The chemical problem at this site is a greasy ridge on the target, running from Pro18 and Leu19 through Pro21, Ile22 and Leu23 to Phe26, interrupted by backbone polar groups that need hydrogen-bonding partners. A binder must cover the oily side chains without leaving those groups unsatisfied. The target is a Knr4/Smi1-like domain-containing protein from Planctomycetia. Every structure and every change in binding described here comes from a computer model; nothing was measured at the bench.

Target sequence: MALEIAEIQSRLDEQFVPLEPILTGFRLVSSEVTQEDIDRFQQQLDVVLPKHFQAMLRRFDFGCFTLGPIAFCNTGDFLSWTYQNNRGDFANEYPWWGSGTRPDNLLLIANSDPYAVLLNCNDETISVFKHGEAWSDHEIIVAKDFELFIRGLGTVFLMRNAEGGNSLLADEVSIEAGGGKGNAFWRWFAE

Starting binder sequence: SKQGFPWLTDEEYEEVVRIARRGAERVEASDDPAERDRIIDEALDELDPLFPPGYIEEHARRHGR

A model of the two together, with the target as the first chain:
Amino acid sequence: MALEIAEIQSRLDEQFVPLEPILTGFRLVSSEVTQEDIDRFQQQLDVVLPKHFQAMLRRFDFGCFTLGPIAFCNTGDFLSWTYQNNRGDFANEYPWWGSGTRPDNLLLIANSDPYAVLLNCNDETISVFKHGEAWSDHEIIVAKDFELFIRGLGTVFLMRNAEGGNSLLADEVSIEAGGGKGNAFWRWFAE
Amino acid sequence: SKQGFPWLTDEEYEEVVRIARRGAERVEASDDPAERDRIIDEALDELDPLFPPGYIEEHARRHGR
């Protein structure tokens, strides 16, 4: 059973507040993102962001947020980072989609080693693909929406055993968050 | 080891907590922004051996250091 966002936030605060400001960026902290910011982002990229994604951006600051090996944004401005990595002009020198145009419905929202993380704006799903592989052949759905993705990350992060034996936890989260196709990702994240 | 830092033994995790808390106390005691930044950088340097190669450097870079 995946933890609720409030439980995840509370447990991350308990662990990481005492370590700030030395170690920071490991908690779900309040967002300053406005609806105007979201509207501007949508116009810049000509996309419509899913409701669950917008709601999460309004609640929490993903500008410098890290859970284990998954890190969001490296600049403190999540929407600006996301724009820069999804823009379709020459300023984006190494577009995640390779040659041609960005698929209309997909946005890179986190970029970690080995996984790039995509949001599907049409159906809200979160998928991943490994760097070095073509996204179109190797994309795997890992969560039904962004909220479930964050709940899955938080659940595995907080409940895994450092001594191993986390495959059952990872597989249970894979099913609950994304319907079960994402086991490879969730097992990797749980290591 | 503790959740979030699986490469650490329990003893090493206690040391990470000790270093970070001492750093936080030193920062809280200082009114000088330059001194506060120096204290954070020193604490990060003390933490570096307890983390995988490059981890603390990447963390510092993500948070403006």

The binder is a 65-residue minibinder. An N-terminal loop places Gln3 against target Leu158 and Phe5 against Phe16. Helix 1 lays Val17, Ala20 and Val27 along the ridge, and helix 2 adds Ile40, Ala43, Leu44 and Leu47. Helix 3 supplies the polar contacts through His59, Arg62 and His63. Each mutant below is compared with the working design, the best found up to that point.

## Mutant 1: Gly23Ile and Ala24Tyr

Gly23Ile with Ala24Tyr is predicted to make binding much weaker, so the working design stays as it is. Both edits sit on helix 1, where Gly23 and Ala24 only graze the ridge. Ile23 now packs against target Ile22 and Tyr24 against Pro21, but Val17 loses Leu19, Ala20 loses Ile22 and Val27 loses Pro21. The two larger side chains probably gain their contacts at their neighbors' expense.

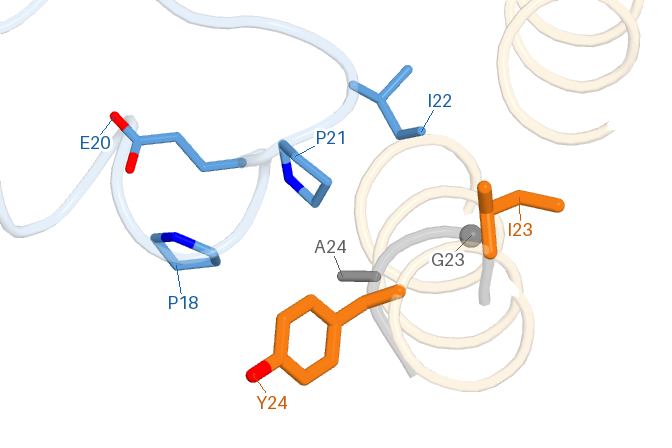
Close-up of Gly23Ile and Ala24Tyr near target residues Pro18, Glu20, Pro21 and Ile22, with the old side chains gray, the new ones orange and the target's residues blue. Throughout, dashed lines are the polar contacts of just the one model drawn; a bond that most other predictions lack is treated as absent in the text.

## Mutant 2: Ala20Tyr and Arg62Phe

The short version for Ala20Tyr plus Arg62Phe: likely much worse binding, and neither edit is kept. In the working design, Ala20 on helix 1 nestles against Leu19 and Ile22, while Arg62 on helix 3 hydrogen-bonds to Thr66 and to the backbone of Cys73 and lies against Asn74. The model finds no placement of this mutant it can trust, so its new contacts can't be read. One plausible factor is that phenylalanine cannot replace arginine's hydrogen bonds.

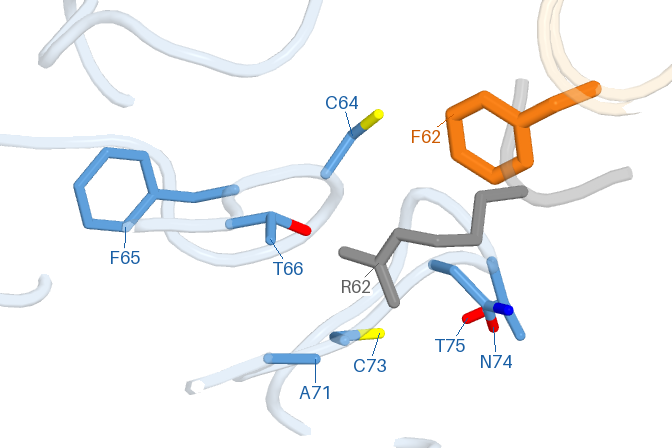
Close-up of Arg62Phe near target residues Thr66, Cys73 and Asn74.

## Mutant 3: Gly4Ala, Val16Ala and Leu44Val

The predicted consequence of Gly4Ala, Val16Ala and Leu44Val is severely weakened binding; the working design is unchanged. The binder shifts on the target. In the loop, residue 4 loses its light touch on Gln15 and Phe157. On helix 1, residue 16 trades a glancing contact with Leu23 for one with Leu19. On helix 2, Val44 merely brushes Ile22, where Leu44 packed firmly. Gln3 also leaves Leu158. Trimming two hydrophobic side chains likely leaves less oily surface to cover the ridge.

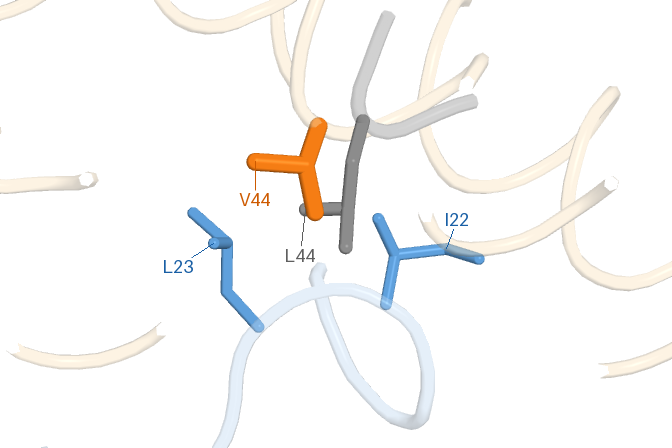
Close-up of Leu44Val near target residues Ile22 and Leu23.

## Mutant 4: Gly23Trp, Ala43Phe and His59Ser

This variant carries Gly23Trp, Ala43Phe and His59Ser, and the computed verdict is strongly destabilizing for binding. None of the three is carried forward. Before the edits, Gly23 on helix 1 grazes Ile22, Ala43 on helix 2 packs on it, and His59 on helix 3 covers Leu23 and Phe26 while hydrogen-bonding to the backbone of Thr24. Again the model offers no reliable placement. Serine lacks the ring that covers Leu23 and Phe26, which may contribute, but the three edits can't be separated.

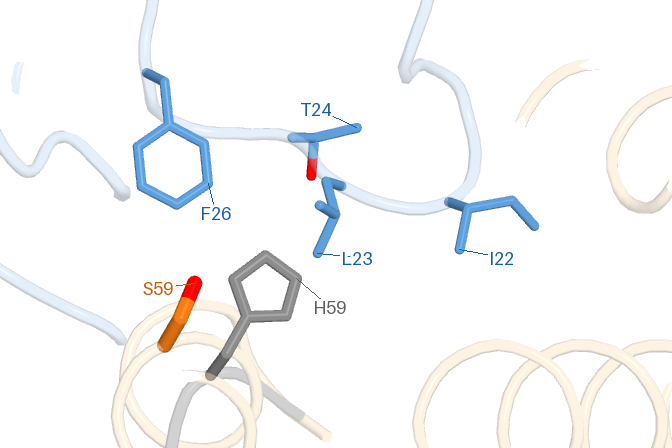
Close-up of His59Ser near target residues Ile22, Leu23, Thr24 and Phe26.

## Mutant 5: Gly23Trp and Ile40Trp

Introducing Gly23Trp and Ile40Trp is expected to lower binding to the target, and the working design stands. Trp23 on helix 1 gains packing on Ile22, and Trp40 on helix 2 keeps Ile40's contacts with Pro21 and Ile22. Tyr13 even gains a hydrogen bond to the backbone of Gln15. Against that, Ala20 leaves Ile22 and Val27 leaves Pro21. With gains and losses this mixed, the contacts don't settle why binding suffers.

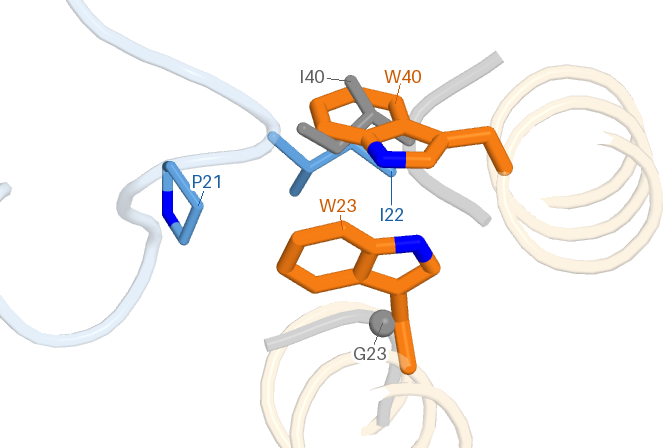
Close-up of Gly23Trp and Ile40Trp near target residues Pro21 and Ile22.

## Mutant 6: Leu44Val and Arg61Gly

It is Leu44Val with Arg61Gly whose consequences are modelled here: binding worsens, and the working design holds its place. Val44 on helix 2 only skims Ile22. On helix 3, Arg61 had lightly touched Asn74; Gly61 instead forms a backbone-to-backbone hydrogen bond with Ile22. Nearby, His59 gains a hydrogen bond to Thr66 but gives up Leu23, and Arg62 no longer packs on Asn74. Valine's smaller side chain may account for the weaker cover over Ile22.

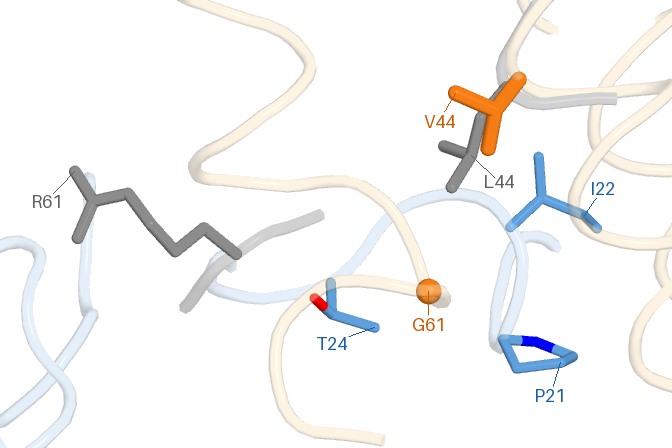
Close-up of Leu44Val and Arg61Gly near target residues Pro21, Ile22 and Thr24, with the old binder laid onto the new pose.

## Mutant 7: Ala20Val, Ala24Met and His59Ala

Ala20Val, Ala24Met and His59Ala together are predicted to make binding much weaker; the working design remains. On helix 1, Val20 keeps Leu19 and Ile22, and Met24 packs on Pro21 and Ile22. On helix 3, Ala59 loses the hydrogen bond to the backbone of Thr24 and retains only a faint touch on Leu23. Alanine has neither histidine's ring nor its polar atoms, a likely part of the cost, though Gln3, Val17 and Val27 lose contacts too.

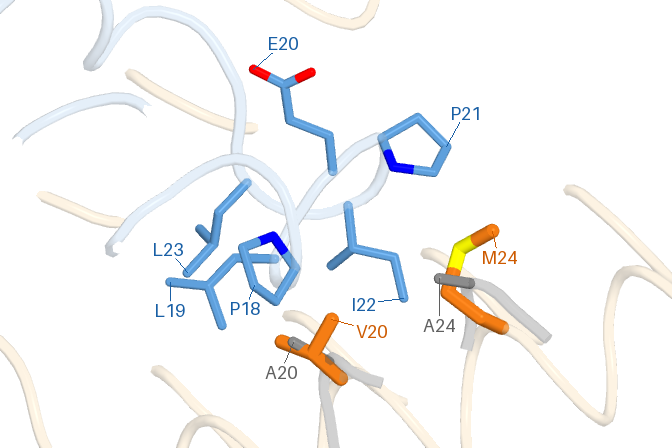
Close-up of Ala20Val and Ala24Met near target residues Pro18, Leu19, Pro21, Ile22 and Leu23.

## Mutant 8: Gly4Asn, Phe5Leu and Tyr13Arg

The short version for Gly4Asn, Phe5Leu and Tyr13Arg: likely worse binding, with nothing carried forward. In the loop, Asn4 hydrogen-bonds to Gln15 and packs on Phe16 and Phe157, but Leu5 loses Phe5's hold on Phe16. On helix 1, Arg13 drops Tyr13's slight contact with Gln15. Gln3 also leaves Leu158, and Val17 leaves Leu19. The new polar contact probably doesn't repay the hydrophobic ones lost around it.

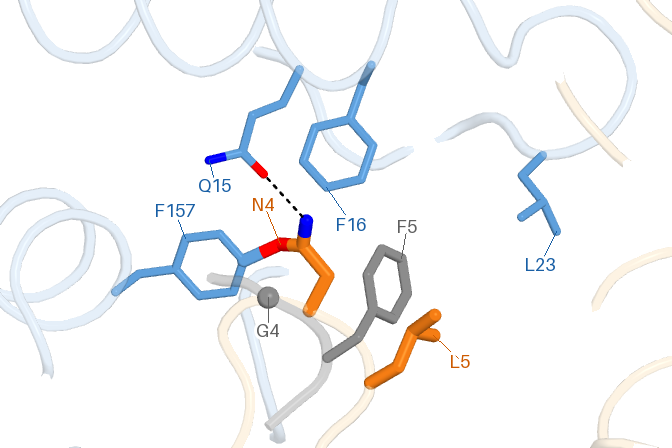
Close-up of Gly4Asn and Phe5Leu near target residues Gln15, Phe16, Leu23 and Phe157.

## Mutant 9: Ala24Met, Ile40Gln and Leu44Met

The predicted consequence of Ala24Met, Ile40Gln and Leu44Met is severely weakened binding, so the working design is retained. Met24 on helix 1 gains Pro21, and Met44 on helix 2 still packs on Ile22. Gln40, also on helix 2, only grazes the Pro21 and Ile22 surface that Ile40 had covered. A polar glutamine is likely a poor match for that oily patch, though Ala20 and Val27 lose contacts as well.

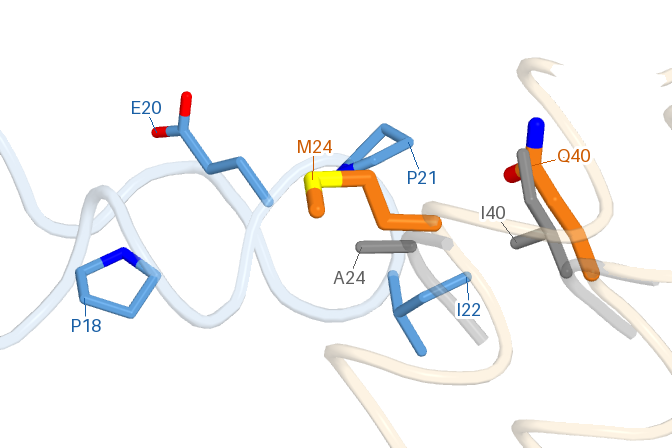
Close-up of Ala24Met and Ile40Gln near target residues Pro18, Glu20, Pro21 and Ile22.

## Mutant 10: Ser1Pro, Val16Tyr and Arg62Glu

For the variant with Ser1Pro, Val16Tyr and Arg62Glu, the computed verdict is destabilizing for binding. The working design is still the starting one. Residue 1, in the loop, touches nothing before or after. Tyr16 on helix 1 does well locally, hydrogen-bonding to Gln15 and packing on Leu19 and Leu23. Glu62 on helix 3 loses both of Arg62's hydrogen bonds and makes only light contacts. Swapping positive charge for negative may be what disrupts them.

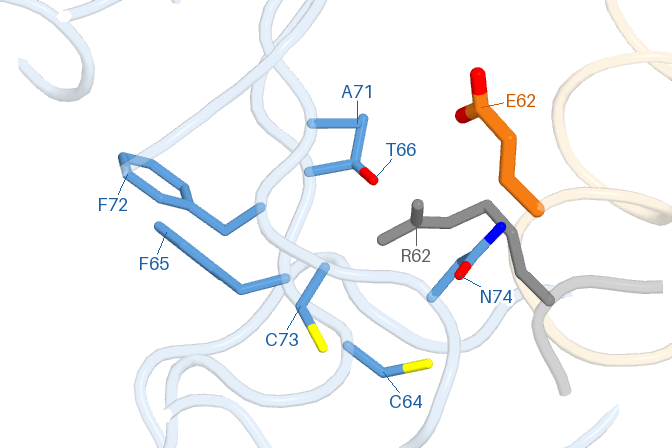
Close-up of Arg62Glu near target residues Cys64, Thr66, Cys73 and Asn74.

## Mutant 11: Gly23Tyr and His59Tyr

Introducing Gly23Tyr and His59Tyr is expected to raise binding to the target, and both edits enter the working design. Tyr23 on helix 1 packs on Ile22. Tyr59 on helix 3 keeps His59's packing on Leu23 and Phe26, and hydrogen-bonds to the backbone of Ile22 as well as Thr24. Ile40 and Leu44 lose their packing on the ridge, so the gain isn't free. Tyrosine's mix of aromatic ring and hydroxyl plausibly suits a spot that is both oily and polar, but the edits came as a pair.

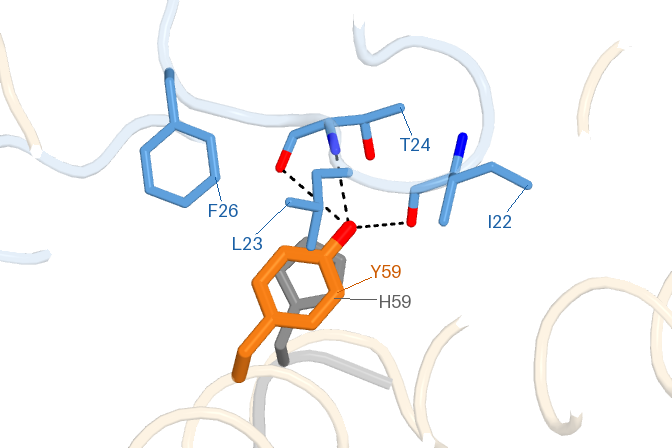
Close-up of His59Tyr near target residues Ile22, Leu23, Thr24 and Phe26.

## Mutant 12: Gln3Asp, Phe5Leu and Tyr23Ala

It is Gln3Asp, Phe5Leu and Tyr23Ala whose modelled consequences come next: binding improves, and all three join Tyr59 in the working design. In the loop, Gln3 had made only light contacts; Asp3 forms a salt bridge with Arg11, a backbone hydrogen bond to Gln15 and packing on Leu158. Leu5 keeps Phe16 and exchanges Leu19 for Gln15. On helix 1, Ala23 still packs on Ile22, and Leu44 regains that residue. Pairing opposite charges at Arg11 is the likeliest benefit, though not an isolated one.

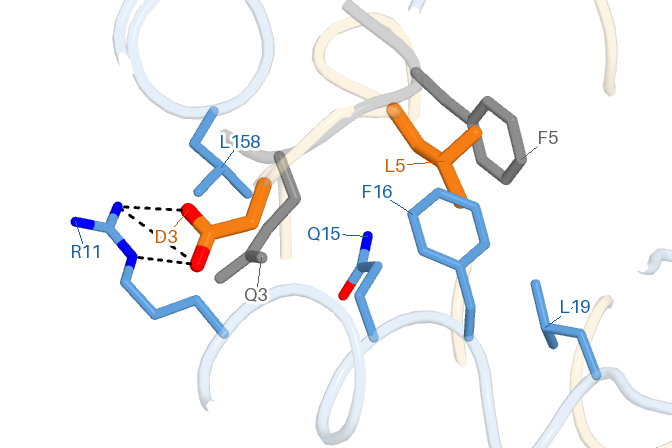
Close-up of Gln3Asp and Phe5Leu near target residues Arg11, Gln15, Phe16, Leu19 and Leu158.

## Mutant 13: Ala20Ile and Tyr55Val

Ala20Ile with Tyr55Val is predicted to make binding weaker, and the working design keeps its alanine and tyrosine. Ile20 on helix 1 holds Leu19 and Ile22 and adds Leu23. Val55 on helix 3 loses a slight touch on Phe26. Meanwhile Ala43 and Leu44 both come away from Ile22, and Val17 from Pro18. The bulkier isoleucine may be crowding out its neighbors.

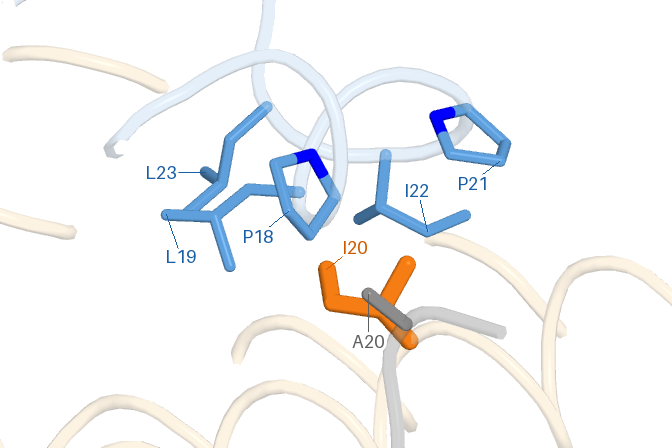
Close-up of Ala20Ile near target residues Pro18, Leu19, Pro21, Ile22 and Leu23.

## Mutant 14: Gly4Asn, Val16Ile and Ala43Pro

The short version for Gly4Asn, Val16Ile and Ala43Pro: likely much worse binding, with the working design unaltered. The edited positions look sound: Asn4 in the loop packs on Phe157, Ile16 on helix 1 stays on Leu19, and Pro43 on helix 2 stays on Ile22. The damage appears next door, where Asp3 loses its salt bridge with Arg11, its hydrogen bond to Gln15 and its packing on Leu158. Losing that charge pairing probably hurts, whichever edit causes it.

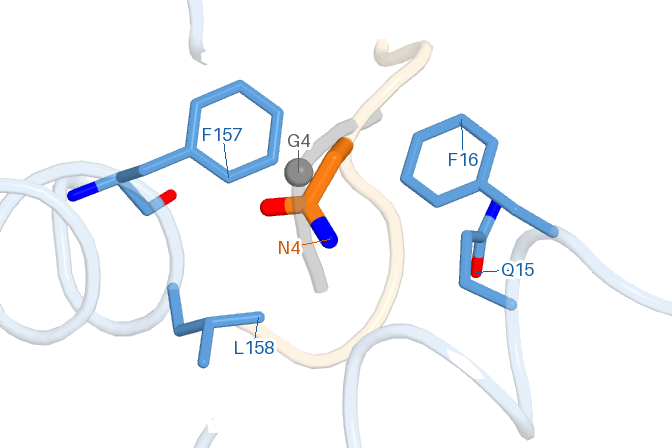
Close-up of Gly4Asn near target residues Gln15, Phe16, Phe157 and Leu158.

## Mutant 15: Asp3Leu and Tyr13His

The predicted consequence of Asp3Leu and Tyr13His is severely weakened binding; Asp3 and Tyr13 stay in the working design. Leu3 in the loop packs on Phe16 but abandons Arg11, Gln15 and Leu158. On helix 1, Tyr13 had hydrogen-bonded to the backbone of Gln15 and packed on Gln15 and Leu19, whereas His13 has no lasting contact. Leucine carries no charge to pair with Arg11, which likely explains part of the loss.

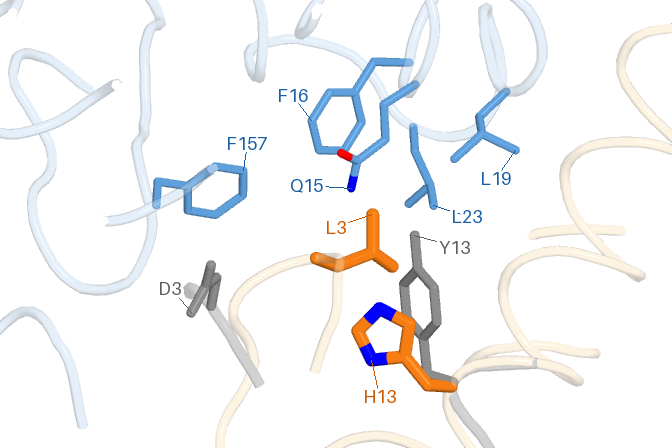
Close-up of Asp3Leu and Tyr13His near target residues Gln15, Phe16, Leu19, Leu23 and Phe157, with the old binder laid onto the new pose.

## Mutant 16: Val16Ile and Arg62His

For the variant with Val16Ile and Arg62His, the computed verdict is destabilizing for binding, and neither edit is adopted. Ile16 on helix 1 packs on Leu19 just as Val16 does. On helix 3, Arg62 now makes only light contacts, while His62 hydrogen-bonds to the backbone of Cys73, forms a backbone hydrogen bond to Asn74 and packs on Asn74. On paper the contacts improve, so they don't explain the result.

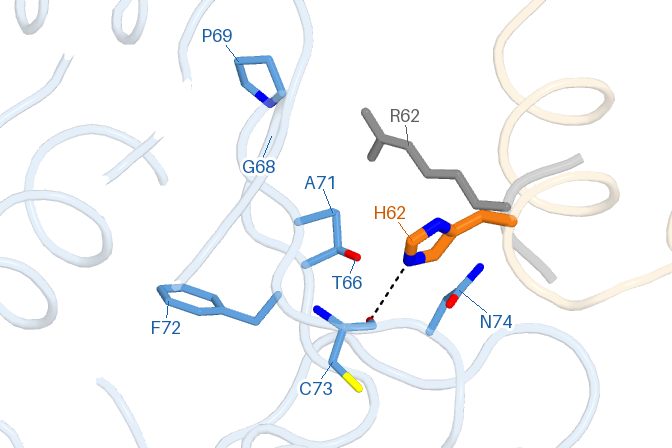
Close-up of Arg62His near target residues Thr66, Gly68, Pro69, Cys73 and Asn74.

## The design that emerges

The best design is the one formed at mutant 12. It differs from the start by Gln3Asp, Phe5Leu, Gly23Ala and His59Tyr, and is predicted to bind far better.

Final binder sequence: SKDGLPWLTDEEYEEVVRIARRAAERVEASDDPAERDRIIDEALDELDPLFPPGYIEEYARRHGR

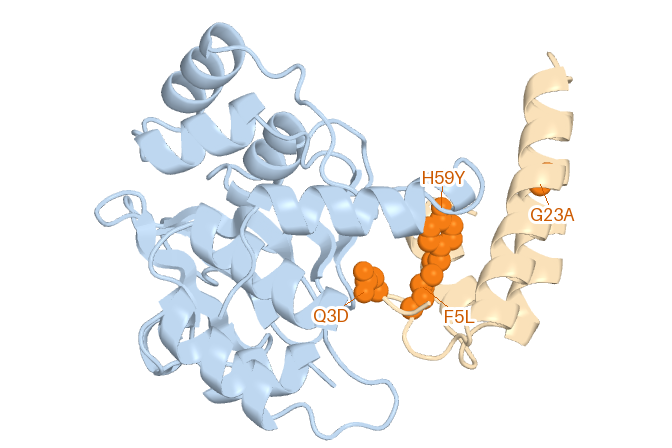
The whole final complex, with the target pale blue, the binder pale orange and the side chains that differ from the start shown as orange spheres.

## What this target wants from a binder

Every mutant combined at least two edits, so these lessons are what the predictions favor, not proven effects of single residues.

In the loop, they favor a negative charge at position 3 to meet target Arg11; both mutants that lost this salt bridge fared much worse. Leucine at position 5 is acceptable in the right company, having appeared in one weaker mutant and one stronger one. Gly4 is best left alone.

Along helix 1, they favor Tyr13 facing Gln15 and Leu19, Val16 on Leu19, and small alanines at positions 20 and 24. Larger side chains at 20 and 24 often gained contacts, yet always in mutants that lost ground. Position 23 is less clear: tyrosine and then alanine came with gains, isoleucine and tryptophan with losses.

On helix 2, Ile40, Ala43 and Leu44 form the greasy cover for Pro21 and Ile22, and no replacement tried there came with a gain. A polar residue at 40 or a trimmed one at 44 looks unwise.

On helix 3, position 59 wants an aromatic ring that can also hydrogen-bond to the backbone of Ile22 and Thr24; serine and alanine appeared only in much weaker mutants. Arg62 is worth keeping, since phenylalanine, glutamate and histidine all came with losses, though its own contacts in the final design are slight. The broader caution is that a new contact counts for little if its neighbors let go of the ridge.